Scientist: What surface does this antibody Fv cover on the Ruminococcus DUF4177 domain-containing protein?

Target: MKYIYVKARKKLSGSFYIKSREGELRPREVIDKMAEQGYRYVGHVPVYIGVQGALEEYDMIFEECGKQ

Starting Fv: VH: QVQLVQSGAEVKKPGSSVKVSCKASGYTSPHGTYHWVRQAPGQGLEWMGIILPYFDNTYYNQRFKGRVTITADESTSTAYMELSSLRSEDTAVYYCARSENFLSELQYWGQGTLVTVSS VL: DIVMTQTPLSLSVTPGQPASISCRSSQSLLRSNGNTYLHWYLQKPGQSPQLLIYHASNRFSGVPDRFSGSGSGTDFTLKISRVEAEDVGVYYCMQNFDFPYTFGQGTKLEIK

Backbone model:
């Protein structure tokens, strides 16, 4: 099964961002943009837990939607 | 029209590396995917990997066991494929291909780059 | 890896006659979203491959309507209703259902 994984990283402020060609995006902005391109958000996977147990990085998971 | 222009032919010795470039123009979406596909003389097509530069994602055909590296320079609209530890069986035409809107059906193709590996 | 098997491997056709090329996948290419991840390409002599058909049955932009694709699950067919001289080359099916993406062996079409 094919998925697109999009890495979200934590800022010092505590909010998450996604690096893109058009600049930094918020997770919700990525969800909306991927939906416009026919991809559904299905969840996330923690990738890096920091020294104090805080989530530092996660992968957003998208799959191609049948509604074209 | 979307056009992909690749770097010129190369002659390499076994054990060396090659880096092929692919400059794209005429596309309207920043959400394209780039693929690399090779074709040995008289043979079929072999998919090597994909990059989605918008999110800097890459996926490789494991048959190359980490010998292939695909990158992109967003400022120049150029994708790159580097193949290391070259062998004579790596002699092939290397194609780049682009798909719009996160798609992967290889919509537009470059002209191909012949890489010859010989002693 | 998903194995793609084409038949025939070579085809010789009188101009104006139909041609049919088959492709079989080692597993279903139909995803729950309703899309079938099977595509057809033509590589004309001395040229790069070009996309003809995507998602089994949809003609890509600029592709003549004499080309059509059909099939489901694991069995697919590319048809040319009336072969022209410019149709000479090698035809490939390809799947992008799962990594690694794989091509069929190719079918060489020649004019008698």
């Amino acid at each position: 099964m094919k998925y697109i994984y999009v890495k979200a990283r934590k800022k010092l402020s505590g909010s998450f961002y996604i690096k893109s060609r058009e600049g930094e995006l918020r997770p919700r902005e990525v969800i909306d943009k991927m939906a416009e391109q026919g991809y559904r958000y299905v969840g996330h996977v923690p990738v890096y837990i920091g020294v104090q147990g805080a989530l530092e990085e996660y992968d957003m998971i998208f799959e191609e939607c049948g509604k074209q | 029209q979307v056009q992909l222009v690749q770097s010129g032919a190369e002659v390499k010795k076994p054990g060396s590396s090659v880096k092929v470039s692919c400059k794209a123009s005429g596309y309207t979406s920043p959400h394209g995917t780039y693929h690399w596909v090779r074709q040995a003389p008289g043979q079929g097509l072999e998919w090597m990997g994909i990059i989605l530069p918008y999110f800097d994602n890459t996926y490789y055909n494991q048959r190359f066991k980490g010998r292939v590296t695909i990158t992109a320079d967003e400022s120049t609209s150029t994708a790159y494929m580097e193949l290391s530890s070259l062998r004579s069986e790596d002699t092939a035409v290397y194609y780049c291909a682009r798909s719009e809107n996160f798609l992967s059906e290889l919509q537009y193709w470059g002209q191909g780059t012949l890489v010859t590996v010989s002693s | 890896d998903i194995v793609m098997t084409q038949t025939p491997l070579s085809l010789s056709v009188t101009p104006g006659q139909p041609a049919s090329i088959s492709c079989r996948s080692s597993q279903s290419l139909l995803r729950s979203n309703g899309n079938t991840y099977l595509h057809w390409y033509l590589q004309k002599p001395g040229q790069s491959p070009q996309l003809l058909i995507y998602h089994a049955s949809n003609r890509f932009s600029g592709v003549p309507d004499r080309f059509s694709g059909s099939g489901s699950g694991t069995d697919f067919t590319l048809k040319i209703s009336r072969v022209e001289a410019e149709d000479v080359g090698v035809y490939y099916c390809m799947q992008n259902f799962d990594f690694p993406y794989t091509f069929g062996q190719g079918t060489k079409l020649e004019i008698k």

Colleague: A helix, neighbouring strands and loops. All structures and outcomes here are computed, not measured. Numbering is sequential along each chain, and residues without a chain label are the target's.

Scientist: Heavy-chain Tyr27 grazes Arg21, and heavy-chain Asn101 rests against Gln37. Is a candidate taking tyrosine 27 to glutamate and asparagine 101 to threonine worth pursuing?

Colleague: Not for predicted binding, which is about unchanged. Glutamate makes no lasting contact and threonine skims Gln37, suggesting the original contacts contribute little.

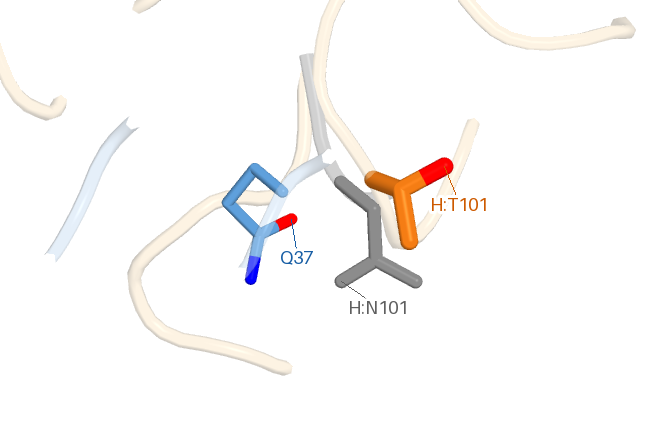
Heavy-chain asparagine 101 to threonine beside Gln37, with the old side chain gray, the new orange and the target blue. Dashes in these pictures mark polar contacts in a single prediction; the description keeps to bonds found in a majority of the models.

Scientist: Heavy-chain Leu52 brushes Ile4, and heavy-chain Asn57 hydrogen-bonds to Tyr5's backbone. Should I expect a boost from leucine 52 to aspartate with asparagine 57 to serine?

Colleague: No, expect a decline. No reliable pose emerges. Charge may suit greasy Ile4 poorly, or serine may fall short of Tyr5.

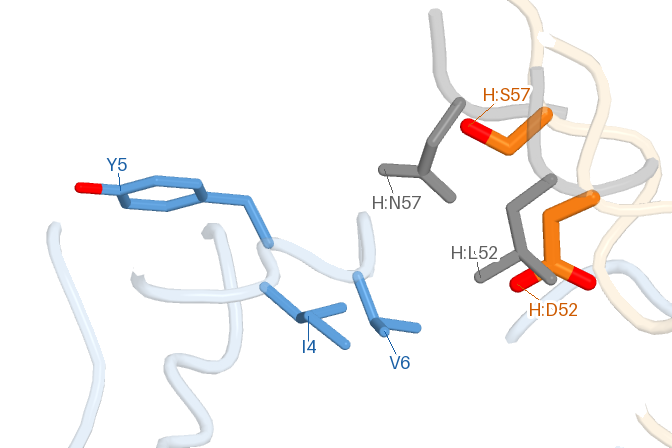
Heavy-chain leucine 52 to aspartate and asparagine 57 to serine, near Ile4 and Tyr5.

Scientist: Heavy-chain Phe102 lies against Met34, Gln37 and Tyr39. Which way would heavy-chain phenylalanine 102 to glutamine with asparagine 101 to glutamine move binding?

Colleague: Downward, in the prediction. The pose is uncertain, but losing hydrophobic packing is a plausible cause.

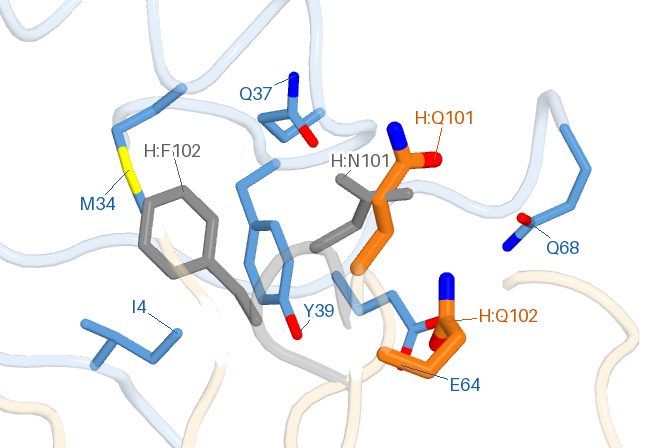
Heavy-chain asparagine 101 and phenylalanine 102 to glutamine, overlaid on the parent's pose near Met34, Gln37 and Tyr39.

Scientist: What's the effect of heavy-chain phenylalanine 102 to leucine with light-chain aspartate 98 to glycine? That aspartate grazes Met1.

Colleague: Negative, as modelled. Placement is unresolved; leucine may fill the ring's space poorly, though either replacement could be responsible.

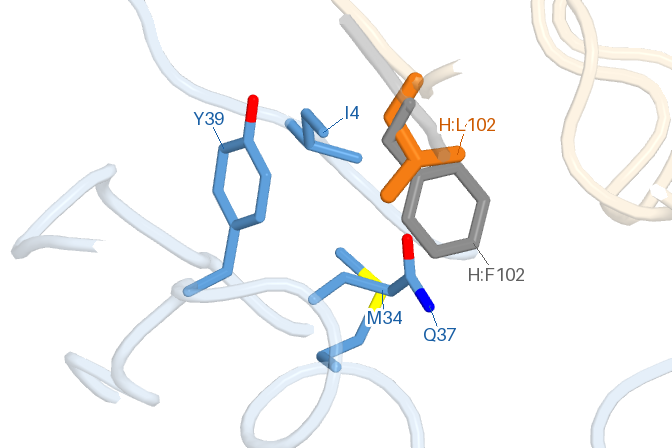
Heavy-chain phenylalanine 102 to leucine, near Met34 and Tyr39.

Scientist: Heavy-chain Tyr54 contacts Ser20, Leu25 and Lys33, and hydrogen-bonds to Glu22 and Arg21's backbone. Is tyrosine 54 to glutamine worth pursuing?

Colleague: Not for binding; the prediction is similar. Glutamine keeps a bond to Glu22, and new backbone bonds elsewhere may offset lost packing.

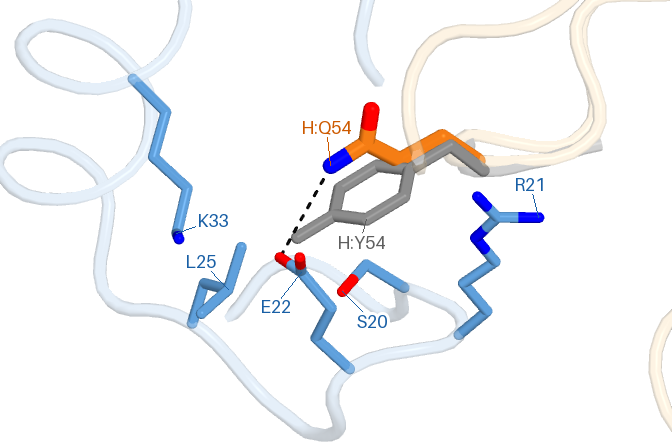
Heavy-chain tyrosine 54 to glutamine, near Arg21 and Glu22.

Scientist: Heavy-chain Phe55 nestles among Val6, Ile18, Ser20, Val30 and Met34. Should phenylalanine 55 to leucine boost binding?

Colleague: No, expect a decline. There is no dependable pose, but this largely hydrophobic pocket probably needs the ring's bulk.

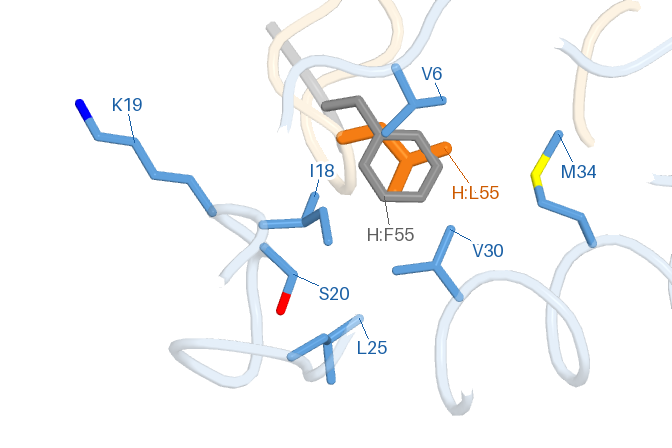
Heavy-chain phenylalanine 55 to leucine, near Val6, Ile18 and Val30.

Scientist: Heavy-chain His31 leans on Lys33. Where would histidine 31 to tyrosine move binding?

Colleague: Sharply upward, by prediction, making this the parent. Tyrosine meets Gln37, whose backbone gains a hydrogen bond from heavy-chain Asn101. The larger ring may seat both loops better against the helix.

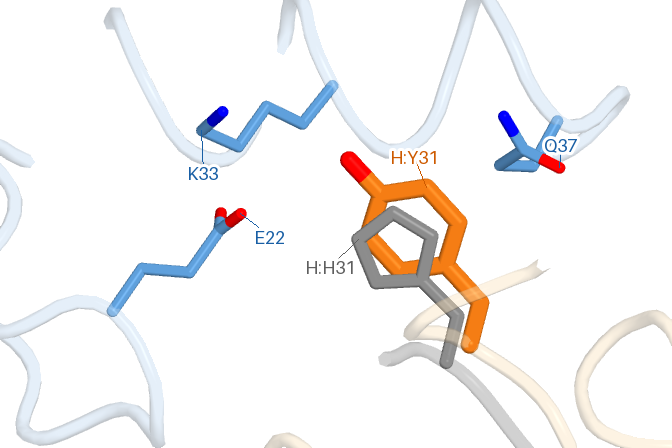
Heavy-chain histidine 31 to tyrosine, near Lys33 and Gln37.

Scientist: What's the effect of heavy-chain proline 30 to lysine with light-chain phenylalanine 97 to leucine? The proline skims Glu22; the phenylalanine, Met1 and Lys2.

Colleague: Positive, as computed, and both carry forward. Lysine forms a salt bridge with Glu22, perhaps outweighing repulsion from nearby Lys33. Leucine's contacts stay slight, though it may contribute.

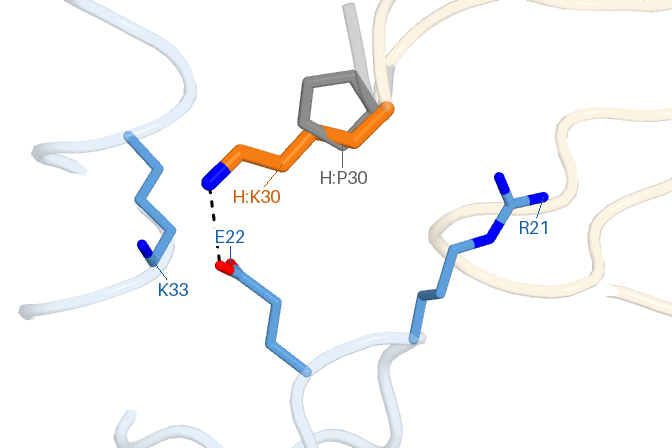
Heavy-chain proline 30 to lysine, near Glu22 and Lys33.

Scientist: Light-chain Asp98 now rests on Met1. Is aspartate 98 to glutamate worth pursuing alongside heavy-chain phenylalanine 55 to threonine, in the pocket?

Colleague: No, predicted binding is far worse, with no trustworthy pose. Small, polar threonine probably leaves the pocket underfilled, although glutamate may also cost something.

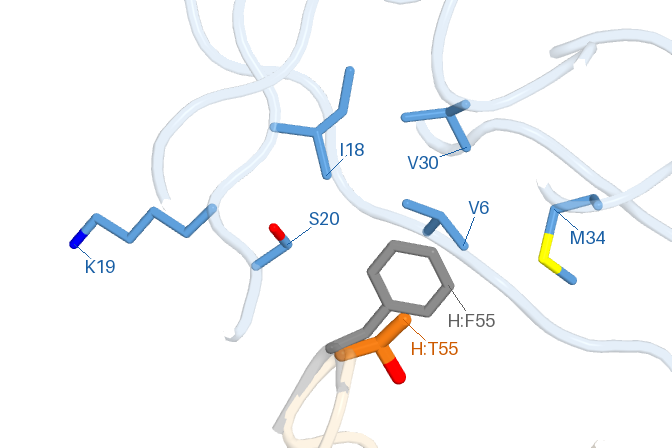
Heavy-chain phenylalanine 55 to threonine, overlaid on the parent's pose near Val6, Ile18 and Met34.

Scientist: Should heavy-chain tyrosine 54 to methionine with phenylalanine 102 to tyrosine boost binding? The old rings cover the Glu22 loop and the Met34 patch, respectively.

Colleague: No, expect a decline. Methionine loses Ser20, Leu25 and the Glu22 hydrogen bond, while heavy-chain Phe55 loses Val30. Those losses may explain it, though the new tyrosine, despite keeping its neighbours, adds a possibly awkward hydroxyl.

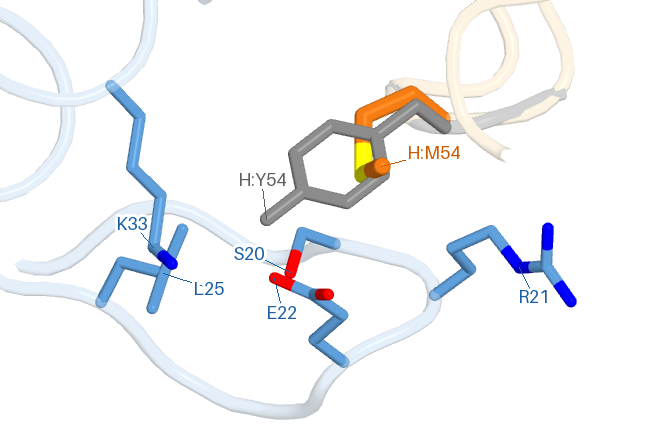
Heavy-chain tyrosine 54 to methionine, near Ser20, Glu22 and Leu25.

Scientist: What's the effect of heavy-chain threonine 33 to serine with light-chain arginine 31 to tyrosine? The threonine has no stable contact; the arginine touches Met1.

Colleague: Positive, in the prediction, so this becomes the parent. Serine makes no steady contact either, while tyrosine lies against Met1 and Lys2 and hydrogen-bonds to Glu63. Removing positive charge beside Lys2 may help, but neither replacement is isolated.

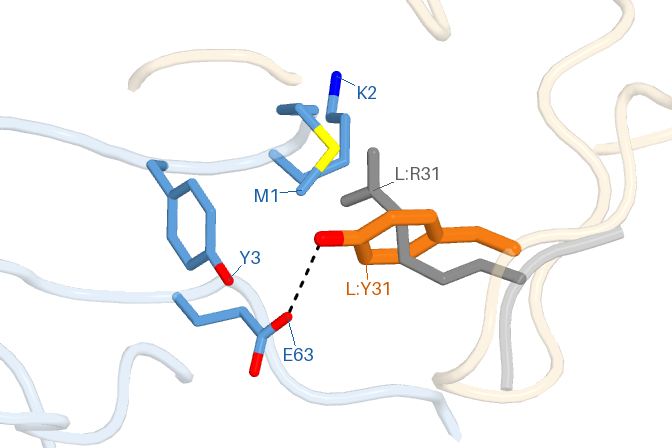
Light-chain arginine 31 to tyrosine, near Met1, Lys2 and Glu63.

Scientist: Heavy-chain Leu103 touches Lys2 and Ile4, and its backbone bonds to Lys2 and Tyr39. Which way would leucine 103 to phenylalanine move binding?

Colleague: Downward, as modelled. Only its Ile4 contact survives, suggesting the ring displaces the backbone.

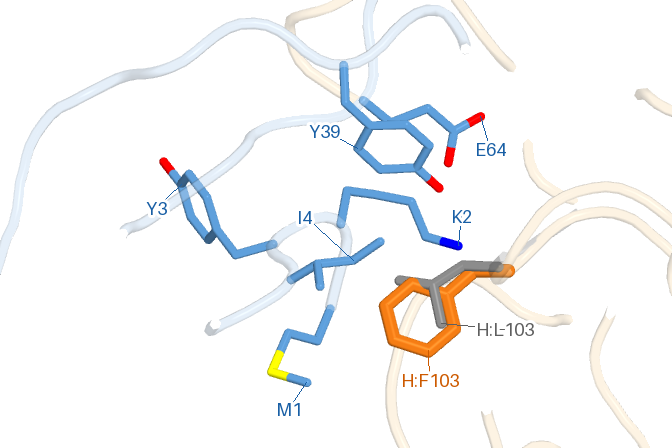
Heavy-chain leucine 103 to phenylalanine, near Lys2, Ile4 and Tyr39.

Scientist: Is heavy-chain leucine 103 to asparagine with light-chain tyrosine 31 to arginine worth pursuing? Both old residues touch Lys2.

Colleague: No, it is predicted to bind far worse. Asparagine merely brushes Glu64, and arginine pairs with Glu63 but sits near positive Lys2. Lost packing and repulsion may combine.

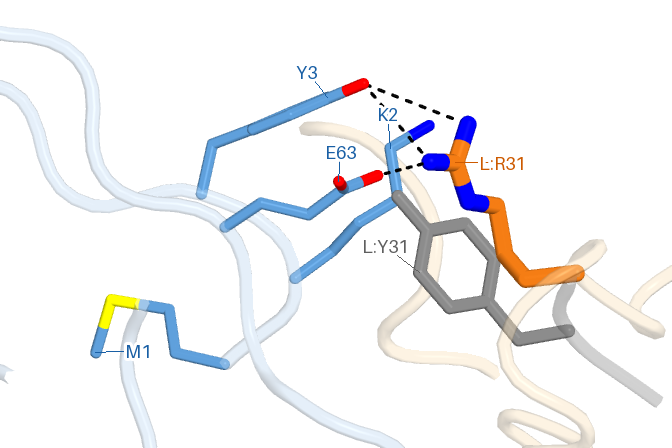
Light-chain tyrosine 31 to arginine, near Lys2 and Glu63.

Scientist: Light-chain Asn33 bonds to Glu64's backbone and touches Cys65 and Gly66. Should asparagine 33 to tyrosine, with heavy-chain leucine 103 to glycine, boost binding?

Colleague: No, expect a decline. Tyrosine trades the Glu64 bond for one with Arg40, and glycine only grazes Met1. Losing leucine's contacts plausibly outweighs any gain.

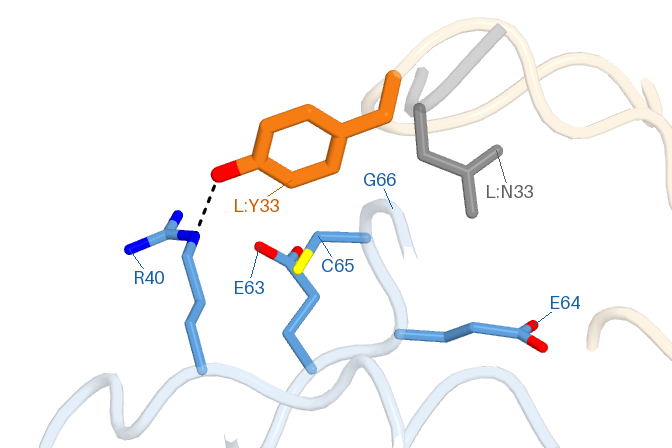
Light-chain asparagine 33 to tyrosine, near Arg40 and Glu64.

Scientist: Light-chain Asp98 now bonds to Met1's backbone. What's the effect of aspartate 98 to glycine with heavy-chain leucine 103 to phenylalanine?

Colleague: Negative, as computed. Glycine loses that bond, and phenylalanine touches Lys2 and Ile4 without leucine's backbone bonds. Phenylalanine alone also fares worse, so glycine's share is unclear.

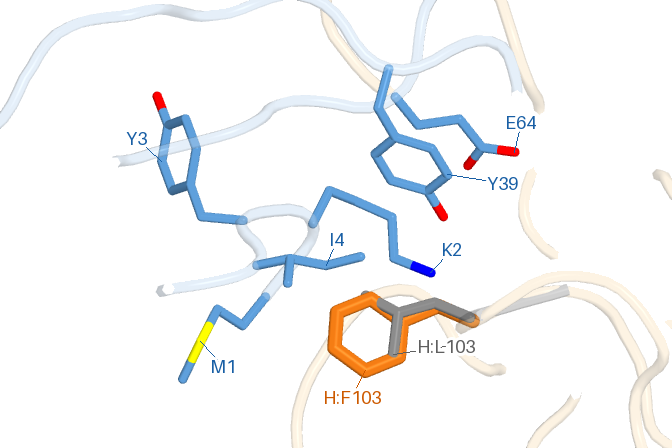
Heavy-chain leucine 103 to phenylalanine, near Lys2 and Ile4.

Scientist: Which candidate leads overall?

Colleague: The one combining heavy-chain Lys30, Tyr31 and Ser33 with light-chain Tyr31 and Leu97. It is predicted to bind far better than the start, with a confidently modelled interface.

Its sequence: VH: QVQLVQSGAEVKKPGSSVKVSCKASGYTSKYGSYHWVRQAPGQGLEWMGIILPYFDNTYYNQRFKGRVTITADESTSTAYMELSSLRSEDTAVYYCARSENFLSELQYWGQGTLVTVSS VL: DIVMTQTPLSLSVTPGQPASISCRSSQSLLYSNGNTYLHWYLQKPGQSPQLLIYHASNRFSGVPDRFSGSGSGTDFTLKISRVEAEDVGVYYCMQNLDFPYTFGQGTKLEIK

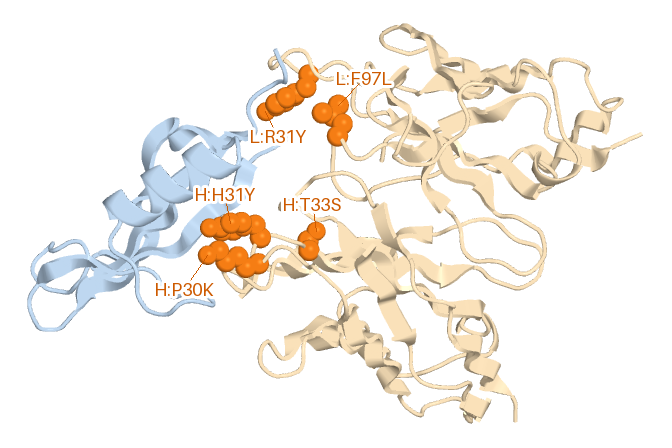
The final complex, target pale blue and binder pale orange, with changed side chains as orange spheres.

Scientist: What does this target want from a binder?

Colleague: The predictions favor phenylalanines at heavy-chain 55 and 102 on the hydrophobic surface around Met34, tyrosine at heavy-chain 31 against Gln37, and leucine at heavy-chain 103, its backbone bonded to Lys2 and Tyr39. Paired replacements more tentatively support heavy-chain Lys30 beside Glu22 and light-chain Tyr31 beside Lys2 and Glu63. Heavy-chain 54 accepts tyrosine or glutamine, both bonding to Glu22. The predictions argue against shrinking either phenylalanine, putting a ring or a smaller residue at heavy-chain 103, and, less certainly, placing charge against Ile4 or positive charge beside Lys2.